User: The target is an Lrp/AsnC ligand binding domain-containing protein from a DPANN group archaeon: MALKAMIIAYVLIIAKSGTEKSVVSELKHYKEIVDAEILYGEYDILAKIKVKEIADLNEFLLSKVRRVDGVEKTSTLISAA

The starting antibody Fv, with heavy (HC) and light (LC) chains each numbered sequentially, is: VH: EVKLHQSGAELVNPGASVKISCKAPGYPFIGHRTEWVKQRPGHGLEWIGEIAPMKRTANYNEKFKDKATFTADTSSNTAYMQLSSLTSDDSAVYYCAKGLFLYWGQGTTVTVSS VL: DIELTQSPSSMYASLGERVTITCKASQDISEYLNWFQQKPGKSPKTLIYHSDTLNDGVPSRFSGSGSGQDYSLIISSLEFEDMGIYYCLQLYSLPYTFGGGTKLELK

Here is the predicted structure of the unmutated complex.
Amino acid sequence: MALKAMIIAYVLIIAKSGTEKSVVSELKHYKEIVDAEILYGEYDILAKIKVKEIADLNEFLLSKVRRVDGVEKTSTLISAA
Amino acid sequence: EVKLHQSGAELVNPGASVKISCKAPGYPFIGHRTEWVKQRPGHGLEWIGEIAPMKRTANYNEKFKDKATFTADTSSNTAYMQLSSLTSDDSAVYYCAKGLFLYWGQGTTVTVSS
Amino acid sequence: DIELTQSPSSMYASLGERVTITCKASQDISEYLNWFQQKPGKSPKTLIYHSDTLNDGVPSRFSGSGSGQDYSLIISSLEFEDMGIYYCLQLYSLPYTFGGGTKLELK
């Protein structure tokens, strides 16, 4: 059995006003979402994402996260450690 | 347990239209997409399409794009599917679902007289 | 469209038996696969989502596994209330598609 390093990323989300809770609720149905929470400030939601490789992260962001109704903008930070 | 409530059974004439409703509880479902599914014997389950209630945008299965029309009313947390130009092939049980299919409605039976 | 092929199409099993139902996708669907149960005259009930995650309120005798194109639903010890039809559903890409179902009957 091989140990496999996972990619950790943090996605900051700007959501349409009034949709913050529904965006978090829908995101949490994805196994890749380790956690998601509502913020005060420039961004509305912080989501922690765990995937096997960078290609999976890009696919998840484009095909799942950005498709959630209410998501207007995302900004992705990939964990260096 | 979260339950989606659909409108009641319909008995309709060929060529008519029918509109099925799907009402969800309040939060967190206000922004969740509503999925629509057709089930009939011999044809299994077919995804009809979905609607994003906040953007009011829909994605239709190509097979149903000229048959089904989706709308949504966010103030009542209710999605609608209208089926037009009904034929006997439209006789089926229709389901709504939300939360990436984690929550299902009870189904609405549509019977087109022939 | 992504085709899902379930096996078997129907089966008989005894109480307490371990039951395995499979779903093969026509392409890699990256574990975006749900399993749901439907009893006669009732609405679907989702058992497993994202290949292997047990839905709230579903008994622990149900489990899911798989990756790529090959997925399985397992009932570790069959109970009477488990009779019904089991379906897989892919949520990888539009149009979403369903397997043909597996009818599970008591022997």

Every structure and binding effect discussed here is a computational prediction, not a measurement.

What happens with LC Tyr32 to Gly together with LC Tyr92 to Val?

Reply: LC Tyr32 rests against target Tyr30 and Lys64 and hydrogen bonds to target Glu32, while the LC Tyr92 backbone bonds to target Lys64. Predicted affinity decreases sharply, so the starting design remains the parent sequence. The variant has no reliable bound position. Losing the LC Tyr32 ring is a plausible cause, but this pair cannot separate the edits.

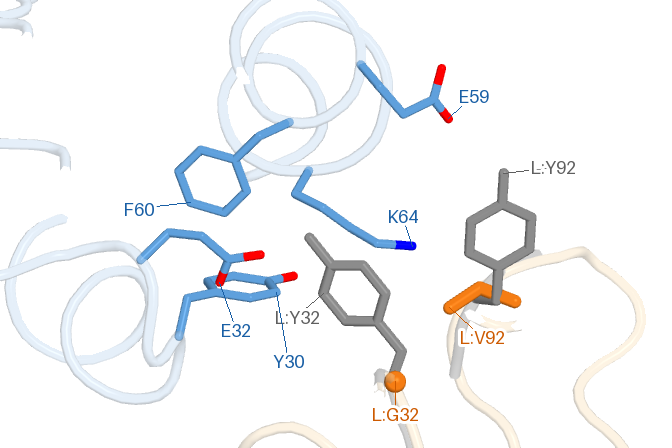
LC Tyr32 to Gly and Tyr92 to Val are overlaid on the parent's pose, with old side chains gray, new ones orange, and target Tyr30, Glu32, Glu59, Phe60 and Lys64 blue. Each close-up shows one of several predicted models, with close polar atoms joined by dashes; the discussion ignores those that don't recur across predictions.

User: What about HC Arg56 to Gly?

Reply: This CDR-H2 arginine has no lasting contact with the target. The edit is predicted to be advantageous and enters the parent sequence. Glycine makes no steady contact either, but hydrogen bonds appear from HC His32 to the target Ser22 backbone and from the HC Met54 backbone to target Lys16, while HC Pro28 leaves target Ser25. A more flexible loop may let nearby residues settle better.

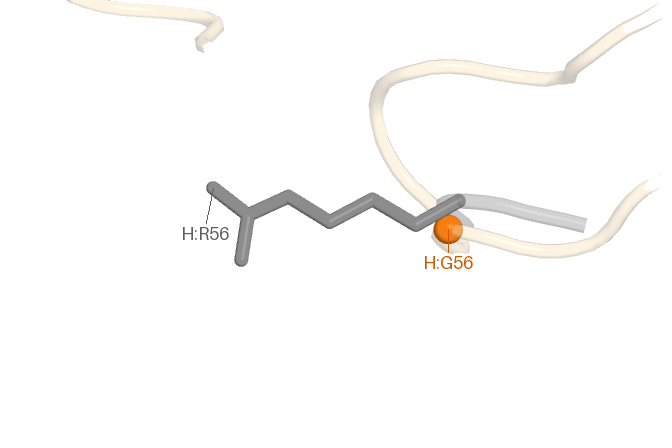
HC Arg56 to Gly is shown, with no target residue near enough to draw.

User: And HC Gly31 to Ala with HC Met54 to Gly?

Reply: HC Gly31, in CDR-H1, grazes target Ser22 and Asp69. HC Met54, in CDR-H2, lies against target Lys16, Thr19 and Asp69, and its backbone bonds to that lysine and aspartate. The pair is predicted to be very damaging and is dropped. No dependable complex emerges. Lost methionine packing could be responsible, though neither edit is isolated here.

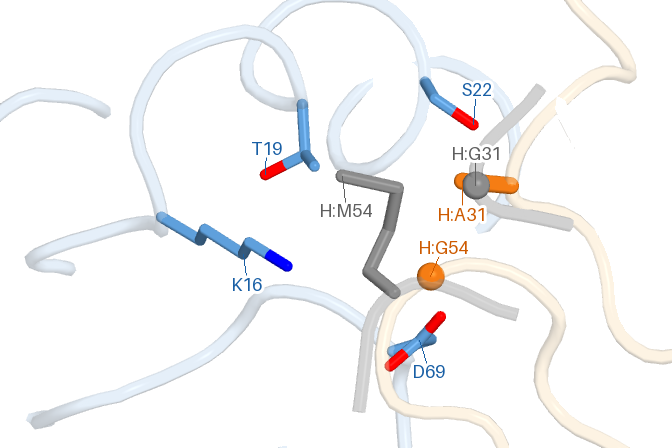
HC Gly31 to Ala and Met54 to Gly appear with target Lys16, Thr19, Ser22 and Asp69.

User: How does LC Tyr32 to Ile fare?

Reply: This CDR-L1 tyrosine spans target Tyr30, Glu32 and Lys64. With isoleucine, predicted affinity decreases greatly, and the parent sequence stands. The antibody cannot be placed with confidence. Hydrophobicity alone seems insufficient, as a branched side chain offers neither a flat ring nor a hydroxyl.

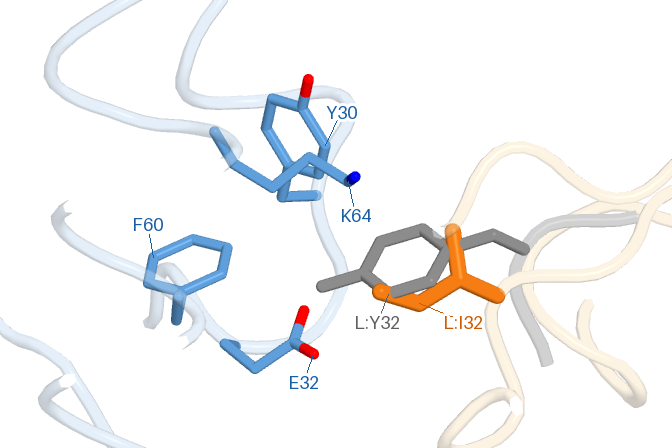
LC Tyr32 to Ile is drawn beside target Tyr30, Glu32, Phe60 and Lys64.

User: What does LC Tyr32 to Arg do alongside LC Leu94 to Ile?

Reply: The tyrosine has those same partners, and LC Leu94 in CDR-L3 only brushes target Arg67. This variant is predicted to be severely damaging and is set aside. Its placement is too uncertain to assign contacts. Arginine may sit poorly beside the positive target Lys64, although the other edit could contribute.

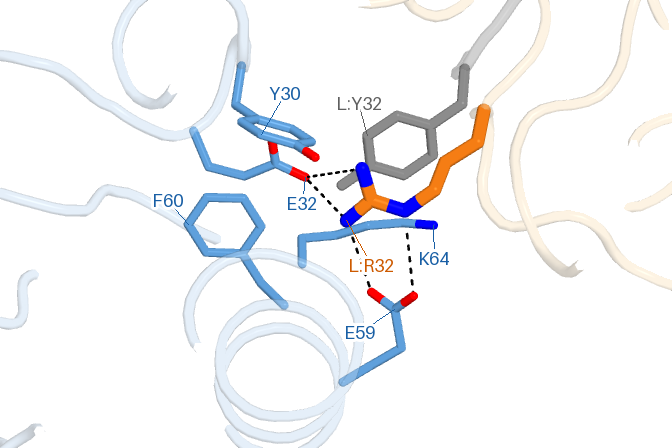
LC Tyr32 to Arg is shown with target Tyr30, Glu32, Glu59, Phe60 and Lys64.

User: What comes of HC Pro53 to Ala?

Reply: The proline, in CDR-H2, makes only glancing contact with target Asp69. Predicted affinity increases, and the edit is carried forward. The alanine backbone hydrogen bonds to target Asp69, plausibly because removing the proline ring frees an amide NH and relaxes the loop. HC Lys55 gains contacts with target Arg66 and Asp69, and HC Arg33 forms a salt bridge with target Glu26, though HC Leu100 leaves target His29.

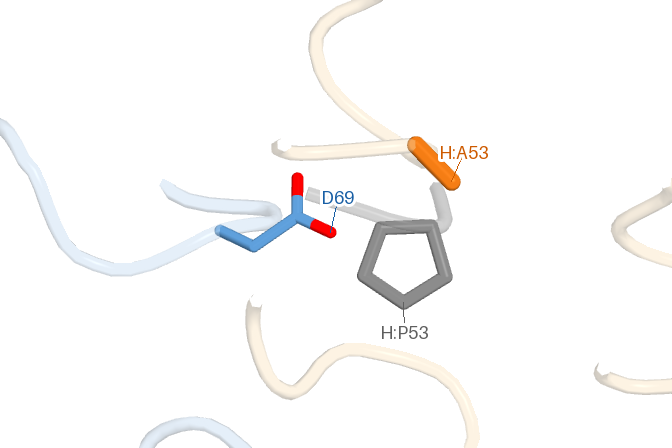
HC Pro53 to Ala appears beside target Asp69.

User: And LC His50 to Trp?

Reply: This CDR-L2 histidine sits against target Tyr30 and Lys31, with a backbone hydrogen bond to the latter. Tryptophan is predicted to be highly damaging, so histidine stays. The new ring touches both residues and also target His29, to whose backbone it bonds. However, HC Leu100 loses target Glu26 and LC Leu94 loses target Arg67, suggesting that the added bulk shifts the wider interface.

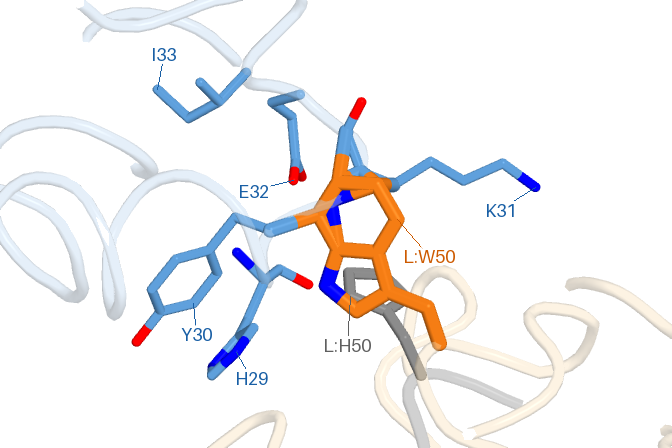
LC His50 to Trp is drawn with target His29, Tyr30, Lys31 and Glu32.

User: What about LC His50 to Asp?

Reply: The starting contacts are again target Tyr30 and Lys31. Predicted affinity is essentially unchanged, and the parent sequence is kept. Aspartate gives up target Tyr30 but lies against target Lys31 and bonds to its backbone. A compact polar residue appears sufficient here.

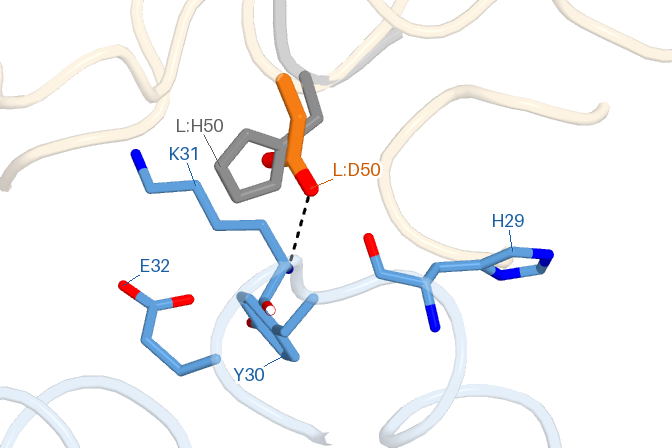
LC His50 to Asp is shown near target His29, Tyr30, Lys31 and Glu32.

User: How does HC Arg33 to Gln turn out?

Reply: This CDR-H1 arginine forms a salt bridge with target Glu26. It also leans on target Arg67 and bonds to its backbone, bringing like charges close. The edit is predicted to be tolerated, without gain, and is not adopted. Glutamine instead makes a backbone hydrogen bond to target Asp69, and HC Pro28 replaces HC His32 as a partner of target Ser22. Relief of repulsion may offset the lost salt bridge.

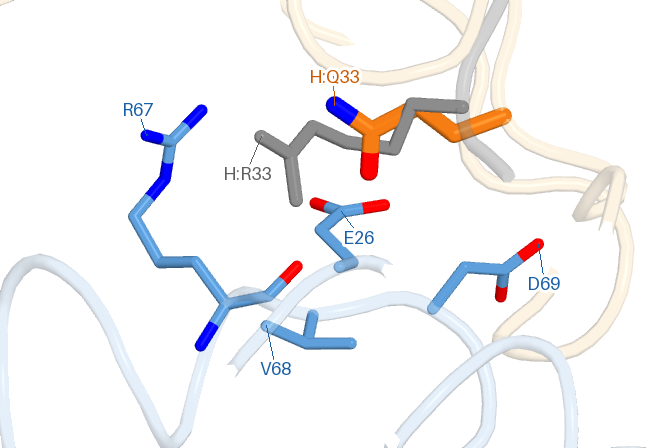
HC Arg33 to Gln appears with target Glu26, Arg67, Val68 and Asp69.

User: What does HC Met54 to Gly do alone?

Reply: Methionine covers target Lys16, Thr19 and Asp69, with a backbone bond to the aspartate. Predicted affinity decreases steeply, and the edit is discarded. The backbone bond survives, but the side-chain packing goes, as does that of HC Lys55 against target Asp69. This patch probably needs a side chain to fill it, which could also account for the earlier result with HC Gly31 to Ala.

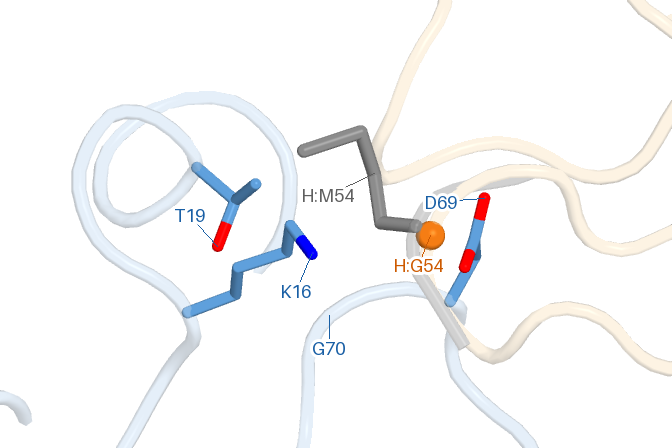
HC Met54 to Gly is drawn beside target Lys16, Thr19, Asp69 and Gly70.

User: And HC Ile30 to Leu?

Reply: The isoleucine, in CDR-H1, touches target Gly18 and Thr19. Predicted affinity holds about level, leaving the parent sequence as it is. Leucine keeps only target Gly18, so the threonine contact seems to matter little.

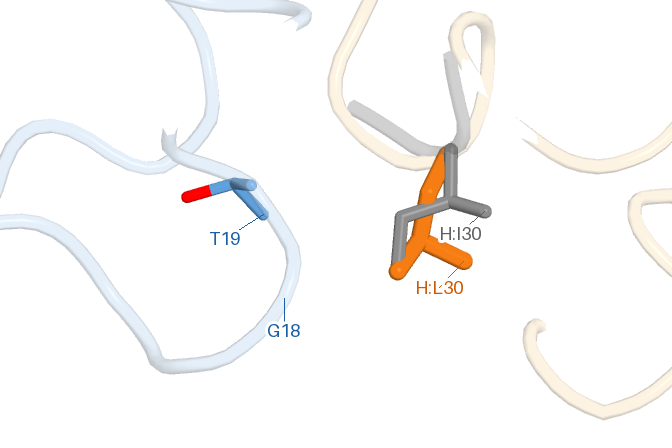
HC Ile30 to Leu is shown with target Gly18 and Thr19.

User: What happens with HC Arg33 to Tyr?

Reply: Arginine links target Glu26 and Arg67, as before. Tyrosine is predicted to be strongly damaging and is not kept. It retains the packing and hydrogen bond with target Arg67 but loses the salt bridge. HC His32 moves from target Ser22 to Ser25, and HC Lys55 from the backbone of target Val71 to that of Arg67. Since glutamine also lacks the salt bridge, the rigid, bulky ring is the likelier problem.

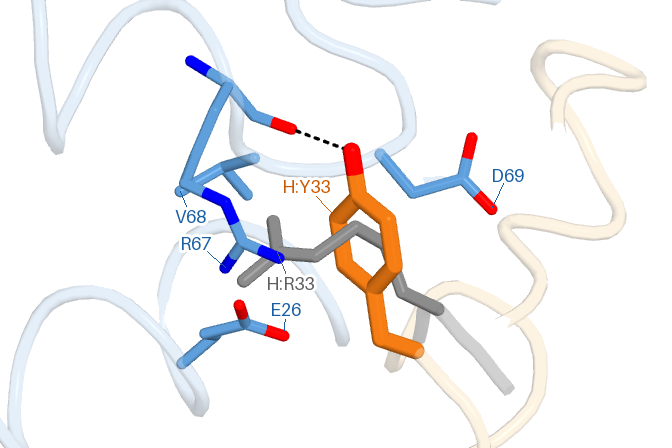
HC Arg33 to Tyr appears near target Glu26, Arg67, Val68 and Asp69.

User: How about LC Tyr32 to Phe?

Reply: The tyrosine ring meets target Tyr30 and Lys64, and its hydroxyl bonds to target Glu32. Predicted affinity decreases, though less drastically than with isoleucine, and tyrosine remains. Phenylalanine preserves the packing and adds target Phe60 but cannot make the hydrogen bond. Both ring and hydroxyl therefore seem to contribute.

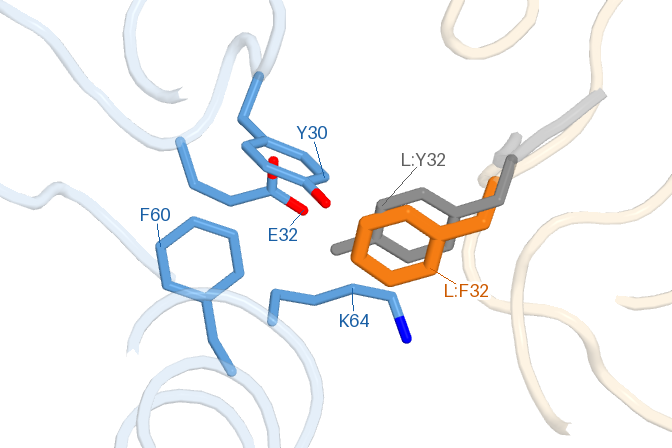
LC Tyr32 to Phe is drawn with target Tyr30, Glu32, Phe60 and Lys64.

User: What about HC Met54 to Gln with LC Ser30 to Lys?

Reply: HC Met54 rests on target Lys16, Thr19 and Asp69, whereas LC Ser30 in CDR-L1 has no steady partner. Together the edits are predicted to be advantageous, and both join the parent sequence. Glutamine, similar in length to methionine, keeps that packing and the backbone bond to target Asp69. The lysine forms salt bridges with target Asp56 and Glu59. Reaching this acidic patch may explain the gain, but neither edit is tested alone.

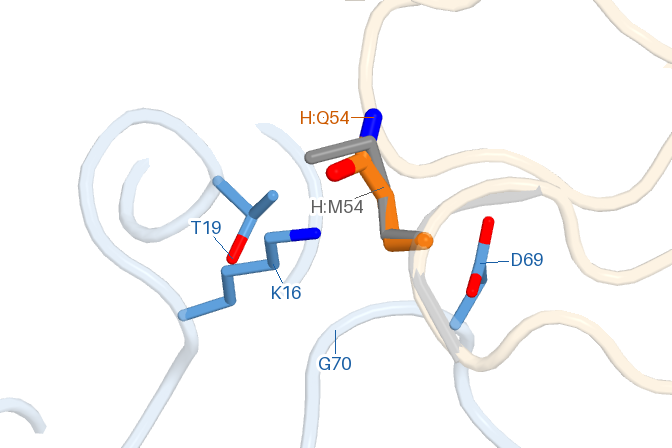
HC Met54 to Gln is shown beside target Lys16, Thr19, Asp69 and Gly70.

User: And HC Gly31 to Ala with HC Gly99 to Leu?

Reply: The HC Gly31 backbone now bonds to target Ser22, and HC Gly99 in CDR-H3 scarcely reaches target His29. Predicted affinity increases, making this variant the parent sequence. Alanine keeps the bond and nestles against target Thr19 and Asp69, while leucine lies against target Glu26 and His29. Both may fill space that glycine leaves empty, though their separate shares are unknown.

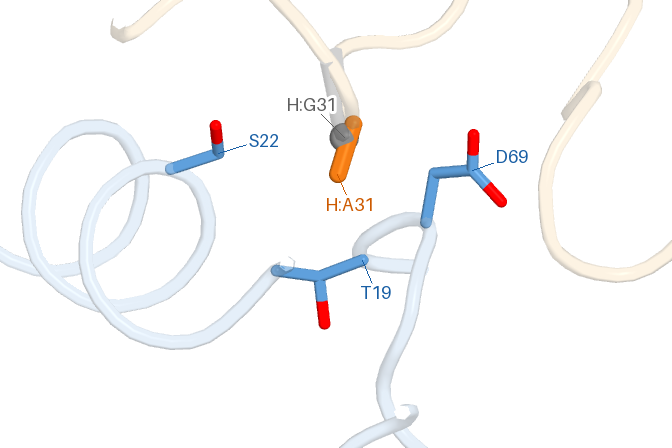
HC Gly31 to Ala appears with target Thr19, Ser22 and Asp69.

User: What does LC Tyr92 to Phe do?

Reply: This CDR-L3 tyrosine now touches and hydrogen bonds to target Glu59, while its backbone bonds to target Lys64. The edit is predicted to be tolerated, with no clear change, and is not carried forward. Phenylalanine keeps the packing and backbone bond, though HC Leu100 slips off target Glu26. This hydroxyl appears dispensable.

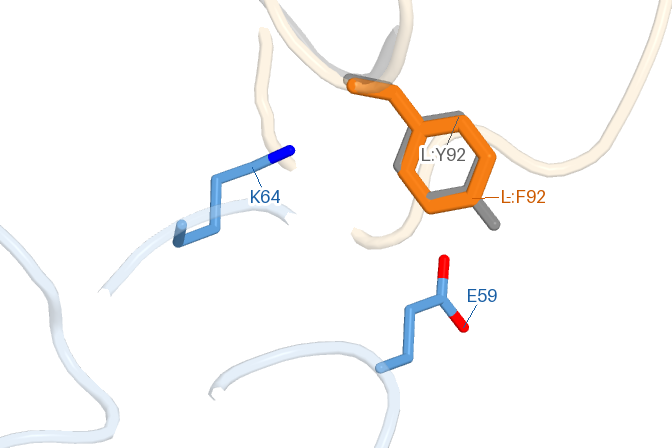
LC Tyr92 to Phe is drawn near target Glu59 and Lys64.

User: How does LC Tyr32 to Thr fare with LC Tyr92 to Val?

Reply: LC Tyr32 engages target Tyr30, Glu32 and Lys64, and LC Tyr92 engages target Glu59 and Lys64. Predicted affinity decreases by a wide margin, so both tyrosines stay. Threonine has no stable contact, and valine only skims target Lys64. Among other shifts, LC Lys30 loses its salt bridge to target Asp56. The shorter side chains probably cannot reach across the gap, although the loss cannot be divided between them.

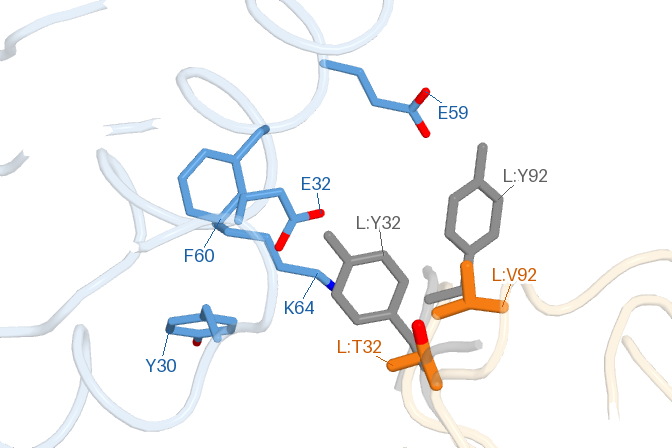
LC Tyr32 to Thr and Tyr92 to Val are shown with target Tyr30, Glu32, Glu59, Phe60 and Lys64.

User: Which design is best overall?

Reply: It combines HC Gly31 to Ala, Pro53 to Ala, Met54 to Gln, Arg56 to Gly and Gly99 to Leu with LC Ser30 to Lys. Predicted affinity increases greatly over the start, and the interface is modelled with confidence. Its sequence is: VH: EVKLHQSGAELVNPGASVKISCKAPGYPFIAHRTEWVKQRPGHGLEWIGEIAAQKGTANYNEKFKDKATFTADTSSNTAYMQLSSLTSDDSAVYYCAKLLFLYWGQGTTVTVSS VL: DIELTQSPSSMYASLGERVTITCKASQDIKEYLNWFQQKPGKSPKTLIYHSDTLNDGVPSRFSGSGSGQDYSLIISSLEFEDMGIYYCLQLYSLPYTFGGGTKLELK

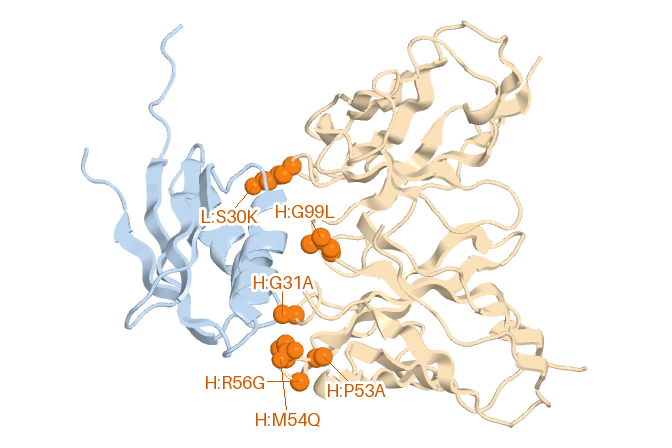
The whole complex shows the target in pale blue, the binder in pale orange, and side chains that differ from the start as orange spheres.

User: What does this target want from a binder?

Reply: On the LC, the predictions favor tyrosine at position 32, with its ring against target Tyr30 and Lys64 and its hydroxyl toward target Glu32. LC position 92 accepts Tyr or Phe, and LC position 50 accepts His or Asp. LC Lys30, part of a favorable pair, complements target Asp56 and Glu59.

On the HC, they favor Ala53 and Gly56 in the loop whose backbone bonds to target Asp69, and a long side chain, Met or Gln, at position 54 over target Lys16 and Thr19. HC Ala31 and Leu99 are favored together and add packing, while HC position 33 takes a flexible Arg or Gln.

The predictions argue against replacing LC Tyr32, stripping the side chain from HC position 54, or introducing bulky rings such as Tyr at HC position 33 and Trp at LC position 50.